Mutating a minibinder against a bacterial DUF503 protein

The starting design is a helical minibinder of 73 residues that rests its third and fourth helices against its target, a bacterial DUF503 domain-containing protein. All structures here are computed, and all outcomes come from scoring the modelled interface rather than from measurement.

Starting binder: DELFEIFRYLVRNPGDDGEAAIERAIFEGDRARLRRKLARLAAKLARNGPEEFSDAELREIYDYQVARFRREQ

Target: MYVGALELDLLLGDVHSLKQKRSLVRPVLAELVRRFAVSAAEVGDHDLHRRALIGVAVAGADARHVSEVLDSCERLVAARPELDLLSARRRLMGPDDDYPATSSEGSTSHG

Modelled complex:
């Protein structure tokens, strides 16, 4: 199983309230879910009206497909004229990745 | 990186005509479109707060914008 995660850091122009921010962000989240069948949510900057951090997650059997879905999500957000996509961070976890250990010692895995 | 330093300066110094003049003088070809996009973004970041973003954050934003611009060419 591959899991892809994407964080999109957004600047919102001419937004002066959290209510106005919600009206810009919520449709973007809904479209990401509708078009790409991903999990999408605001995951940071909740108290800032000119900033938003959007998180996207998707699981799949094929690393290329997962990456292409994240690319499509990033392009959708980058194309929004009401938003400025400042940066994107992504992570891909595959079947060969180790789970985090419960101690400070490296190479420990939970099987 | 001269372009990153210009981008950071524009964020830190809203309304500085000196940087705008330098920006116009050094734009050429495909880099002209990238520089215009960065200048517009810098103005938006500066309106959000000239010191709101750390130098590390500005580096991340800049690197992302350059990478995205190159993918779109």
């Amino acid at each position: 199983m591959y899991v892809g995660a994407l964080e999109l850091d957004l600047l919102l122009g001419d937004v002066h309230s959290l209510k106005q921010k919600r009206s810009l962000v919520r449709p973007v989240l809904a479209e990401l879910v509708r078009r790409f069948a991903v999990s999408a949510a605001e995951v940071g900057d909740h108290d800032l009206h000119r900033r938003a951090l959007i998180g996207v997650a998707v699981a799949g059997a094929d690393a290329r497909h997962v990456s292409e879905v994240l690319d499509s999500c990033e392009r959708l957000v980058a194309a929004r004229p009401e938003l400025d996509l400042l940066s994107a961070r992504r992570r891909l976890m595959g079947p060969d990745d180790d789970y985090p250990a419960t101690s400070s010692e490296g190479s420990t895995s939970h099987g | 990186d001269e372009l990153f330093e210009i981008f950071r300066y524009l964020v830190r110094n809203p309304g500085d005509d000196g940087e705008a003049a330098i920006e116009r003088a050094i734009f050429e070809g495909d880099r002209a479109r990238l520089r215009r996009k960065l200048a517009r973004l810098a103005a938006k970041l500066a309106r959000n707060g000239p010191e709101e973003f750390s130098d590390a954050e500005l580096r991340e934003i800049y690197d992302y914008q350059v990478a995205r611009f190159r993918r779109e060419q």

Much of the binder's contact is with the target strand running from D84 to R89. Binder L45, F53 and I61 gather around target L86, while binder Q65 hydrogen-bonds to the strand's backbone and Y64 lies across it. Salt bridges join binder K44, E60 and R71 to target D84, R89 and E74, respectively, and binder N48 touches target L11.

Problem. Binder R47, on helix 3, only grazes target R50. What does reversing its charge with R47E do?

Solution. Predicted binding is essentially unchanged, and the starting design stays. Glutamate could pair with an arginine, but E47 also just brushes target R50, probably too lightly to matter here.

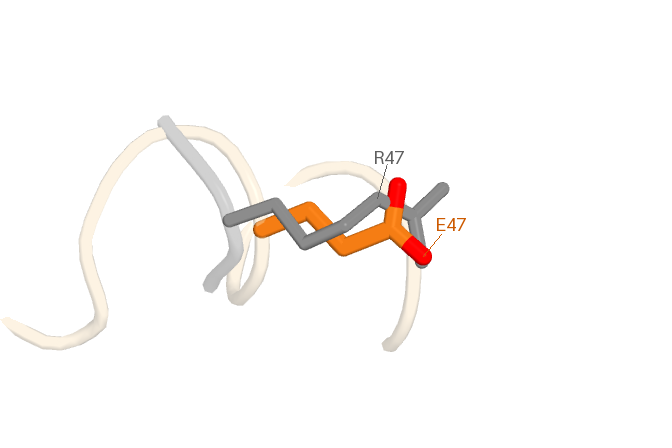
R47E, with the old side chain gray and the new one orange; target residues, blue in close-ups, are too distant to be drawn here. In every panel, a dashed line is a polar contact in that particular model; the discussion ignores those that don't recur across predictions.

Problem. Binder I61, on helix 4, sits against target L86. How does the smaller, more polar side chain of I61T fare?

Solution. The variant scores about the same and is not adopted. T61 still meets target L86, perhaps because threonine, like isoleucine, branches at its beta carbon.

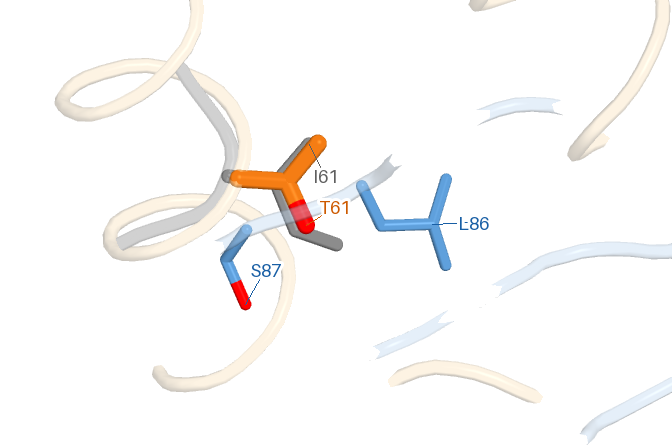
I61T beside target L86 and S87.

Problem. What if I61L offers target L86 an isomer of that isoleucine?

Solution. Predicted binding is reduced, and the binder can no longer be placed with confidence. Leucine is similarly hydrophobic but branches farther from the backbone, which suggests that shape matters at this position.

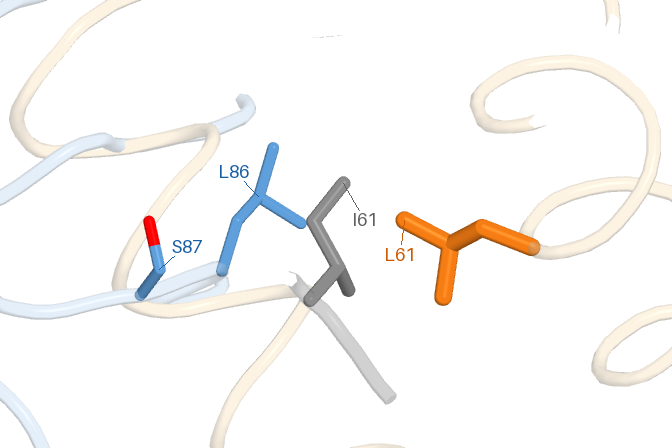
I61L, overlaid on the earlier pose, with target L86 and S87.

Problem. Binder A20, on helix 2, has no lasting contact with the target, whereas K44 forms a salt bridge with target D84. What comes of A20R/K44R?

Solution. The calculation has no clear preference, so neither mutation is kept. R44 preserves the salt bridge, as another positive side chain might be expected to, and R20 finds no partner. Binder L41 now touches target D84 as well, without evident gain.

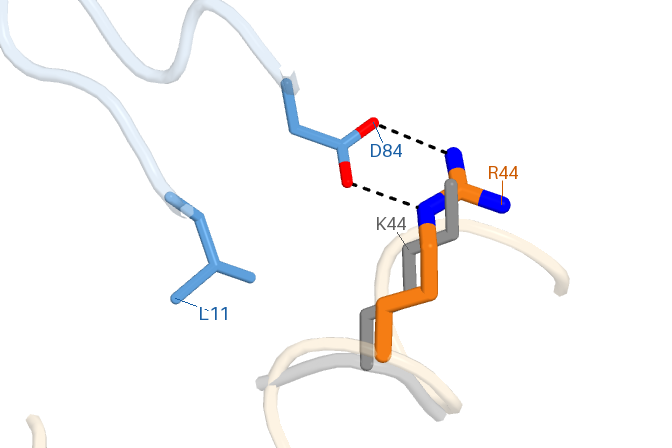
K44R with target L11 and D84.

Problem. Binder E23, also on helix 2, does not engage the target. Does the charge reversal E23R matter?

Solution. Predicted binding stays level, and the mutation is left behind. R23 makes no consistent contact either, so its charge probably has little bearing on the interface.

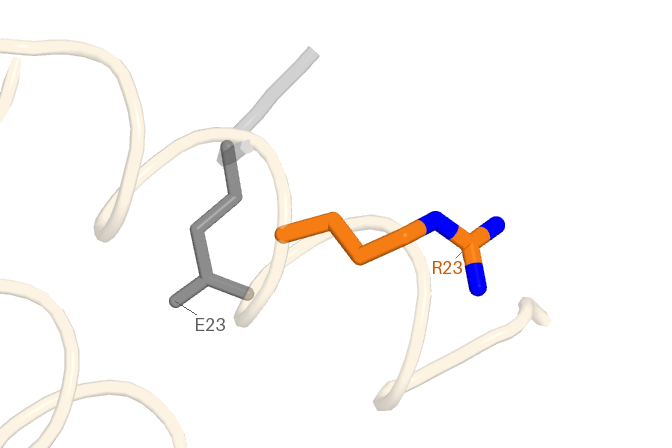
E23R, with the old binder overlaid on the new pose and no target residue near enough to draw.

Problem. Binder F53, in a loop, rests on target R51 and L86, and binder Q65 hydrogen-bonds to the backbone of target L85 and L86. What is the effect of F53Y/Q65D?

Solution. This variant is predicted to bind more weakly, and its placement is uncertain. Aspartate is shorter than glutamine and lacks its hydrogen-bond donor, while tyrosine brings a hydroxyl to a partly hydrophobic contact. Either mutation could be responsible.

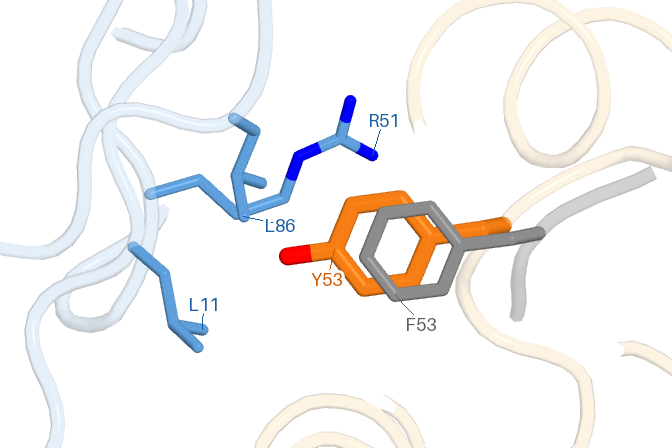
F53Y among target L11, R51 and L86.

Problem. Binder Y64 lies against target L85 through A88, and both touches and hydrogen-bonds to target E74. How does Y64M compare?

Solution. It is strongly disfavored by the calculation, which finds no reliable arrangement of the complex. Methionine is hydrophobic, but it likely cannot replace a flat ring that covers the strand and holds a hydroxyl out to a carboxylate.

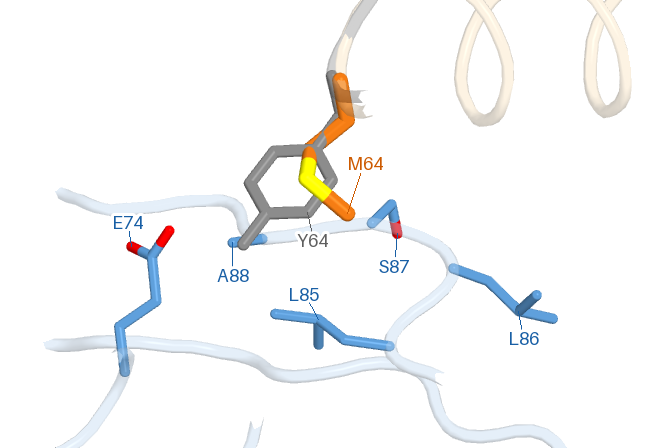
Y64M with target E74 and L85 through A88.

Problem. Binder N48, on helix 3, touches target L11. What happens when N48Y puts an aromatic ring there?

Solution. Predicted binding is improved, and this becomes the best design so far. Y48 keeps the contact with target L11, extends to R50 and R51, and makes a backbone hydrogen bond with R50. The larger side chain plausibly helps by covering both the leucine and the nonpolar stems of the arginines.

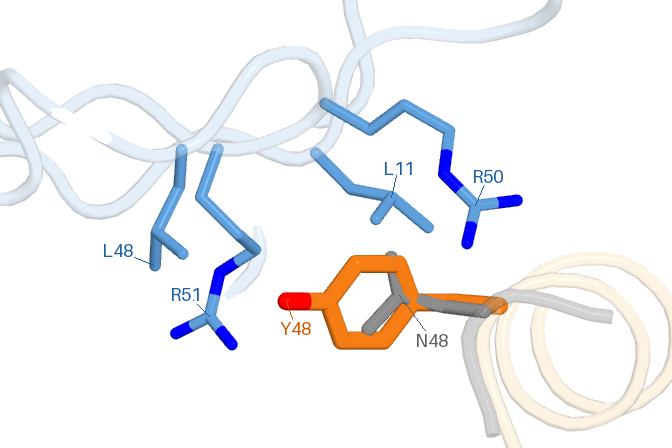
Binder N48Y with target L11, L48, R50 and R51.

Problem. With Y48 in place, R31Q removes a charge from a binder loop that has no regular contact with the target. What follows?

Solution. The variant roughly ties with the best design so far, and R31 stays. Q31 is likewise outside the interface, which probably explains the indifference.

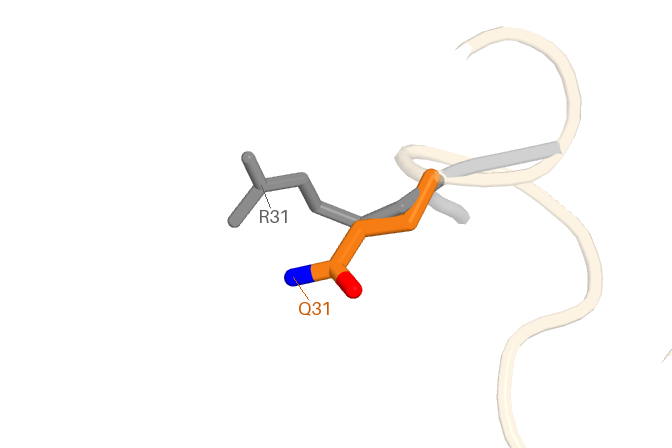
R31Q, with no target residue close enough to show.

Problem. Y64V puts a small, branched side chain where the binder's tyrosine spans the target strand and reaches target E74. How does it score?

Solution. Predicted binding is greatly reduced, and the model cannot settle on a position for the binder. Valine has neither the reach nor the hydroxyl of tyrosine and is less at home in a helix, all of which may contribute.

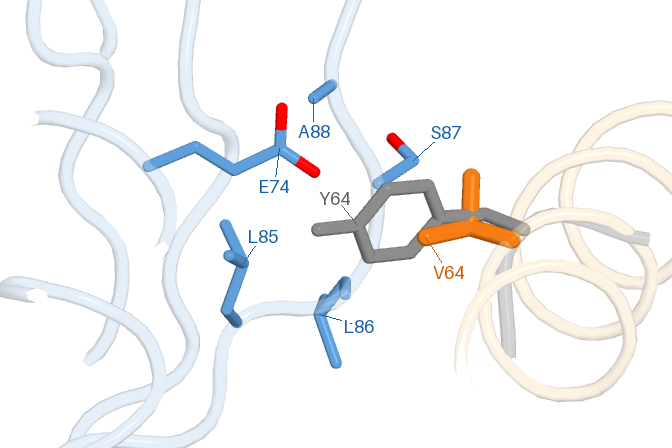
Y64V, superimposed on the earlier pose, with target E74 and L85 through A88.

Problem. Binder I61 contacts target L86, and binder R71 pairs with target E74. Where does I61V/R71Y land?

Solution. It is far inferior by the score, with no trustworthy model of its contacts. Tyrosine cannot form the salt bridge, and valine retains the beta branch of the tolerated threonine, so R71Y is a reasonable suspect. Neither mutation is tested alone, however.

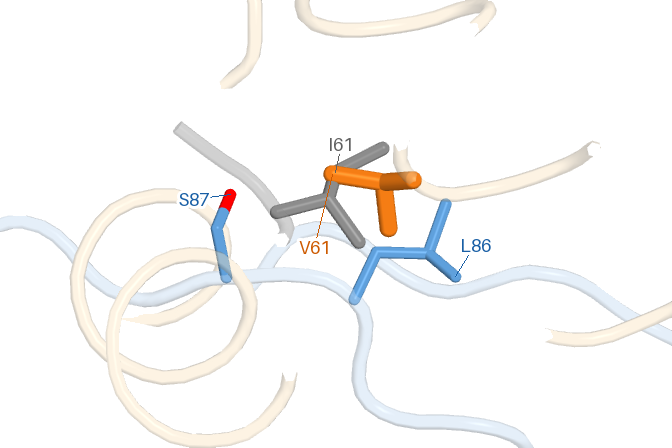
I61V, overlaid on the earlier pose, near target L86 and S87.

Problem. The hydroxyl of binder Y64 bonds to the acidic target E74 while its ring covers the strand. What does a positive charge, Y64R, do here?

Solution. The variant is predicted to bind much more weakly, and how it sits is unclear. Arginine could in principle pair with glutamate, but a flexible, charged chain seems a poor substitute for the ring's packing.

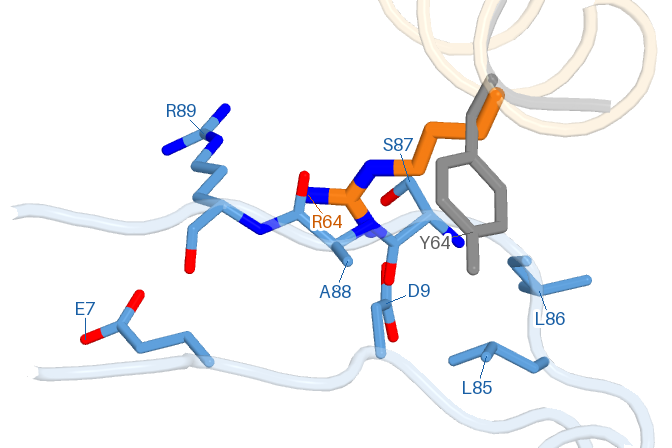
Y64R, laid over the earlier pose, with target E7, D9 and L85 through R89.

Problem. Binder I61 and Y64 both lean on target L86. What happens when I61M/Y64V changes them together?

Solution. The calculation heavily disfavors the pair and yields no dependable pose. Y64V alone already causes a large loss, so methionine evidently fails to compensate, though its own effect is unknown.

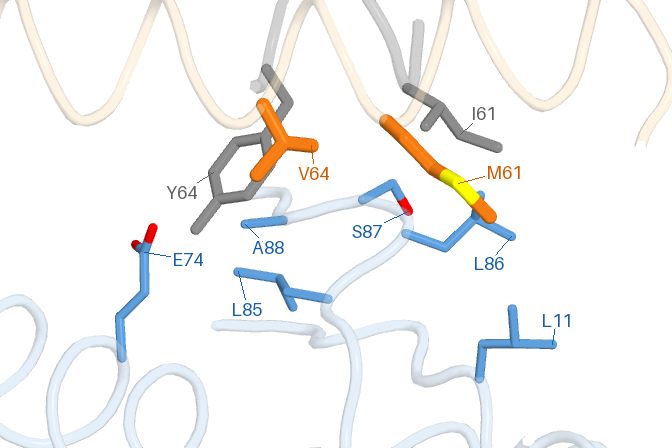
I61M/Y64V with target L11, E74 and L85 through A88.

Problem. Binder I22, on helix 2, has no persistent target contact, and R47 still skims target R50. What does I22A/R47E do?

Solution. This variant is predicted to bind more tightly, and both mutations join N48Y in the best design so far. The contacts do not explain why, since A22 stays out of the interface and E47 only grazes target R50. R47E alone made no difference earlier, but that was before N48Y, so the gain could come from I22A or from a combination.

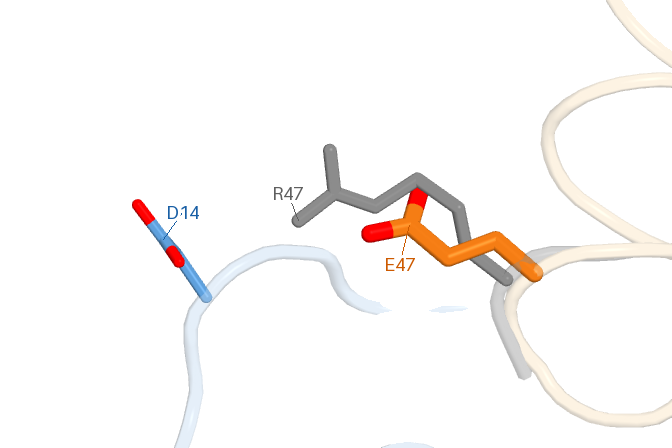
R47E with target D14.

Problem. Binder A32, at the start of helix 3, makes no sustained contact with the target. What should we expect from A32P?

Solution. Predicted binding is greatly improved, and the mutation is carried forward. P32 does not engage the target either, so its contacts offer no explanation. Proline restricts the backbone and is often comfortable at the beginning of a helix, so it may steady the helix that carries binder K44, L45 and Y48.

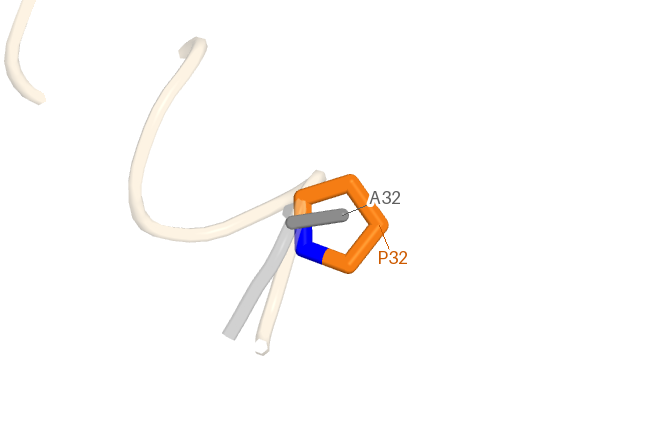
A32P, with no target residue within drawing range.

Problem. The ring of binder F53 lies against target R51 and L86. What is the result of shrinking it with F53V?

Solution. Predicted binding is about the same, and F53 is retained. V53 loses the contact with target L86 and only brushes R51, suggesting that the ring's packing is dispensable in this design.

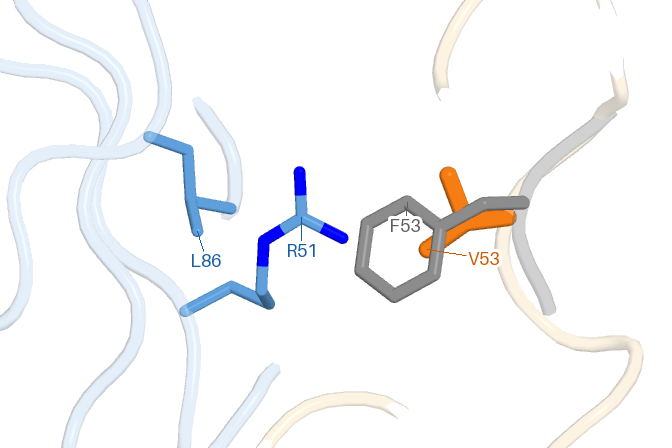
F53V with target R51 and L86.

The best design overall is I22A/A32P/R47E/N48Y, which is far superior to the start by the score and has a confidently modelled interface. In that model, binder E47 forms a salt bridge with target R50, and binder R68 rests against target A78.

Final binder: DELFEIFRYLVRNPGDDGEAAAERAIFEGDRPRLRRKLARLAAKLAEYGPEEFSDAELREIYDYQVARFRREQ

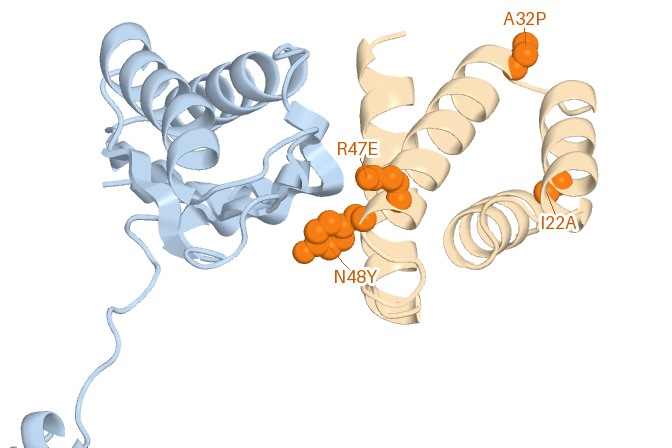
The final complex, with the target pale blue, the binder pale orange and the side chains that differ from the start as orange spheres.

What, then, does this target want? The predictions favor a binder that covers the strand around target L86 with hydrophobic side chains. The clearest preference is for tyrosine at binder position 64, where the ring spans the strand and the hydroxyl reaches target E74. Binder position 61 accepts the beta-branched isoleucine or threonine, and position 53 accepts phenylalanine or valine. Tyrosine is favored over asparagine at binder position 48, where it extends the interface to target R50 and R51.

Around this center, the favored design matches the target's charges: lysine or arginine at binder position 44 faces target D84, and binder E47, E60 and R71 face target R50, R89 and E74. Binder Q65 supplies hydrogen bonding to the strand's backbone. Away from the interface, the predictions favor proline at binder position 32, and alanine at 22 in company with E47.

The changes to avoid, by these predictions, are methionine, valine or arginine at binder position 64 and leucine at 61. Giving up binder Q65 or R71 also looks risky, although each is changed only alongside another mutation.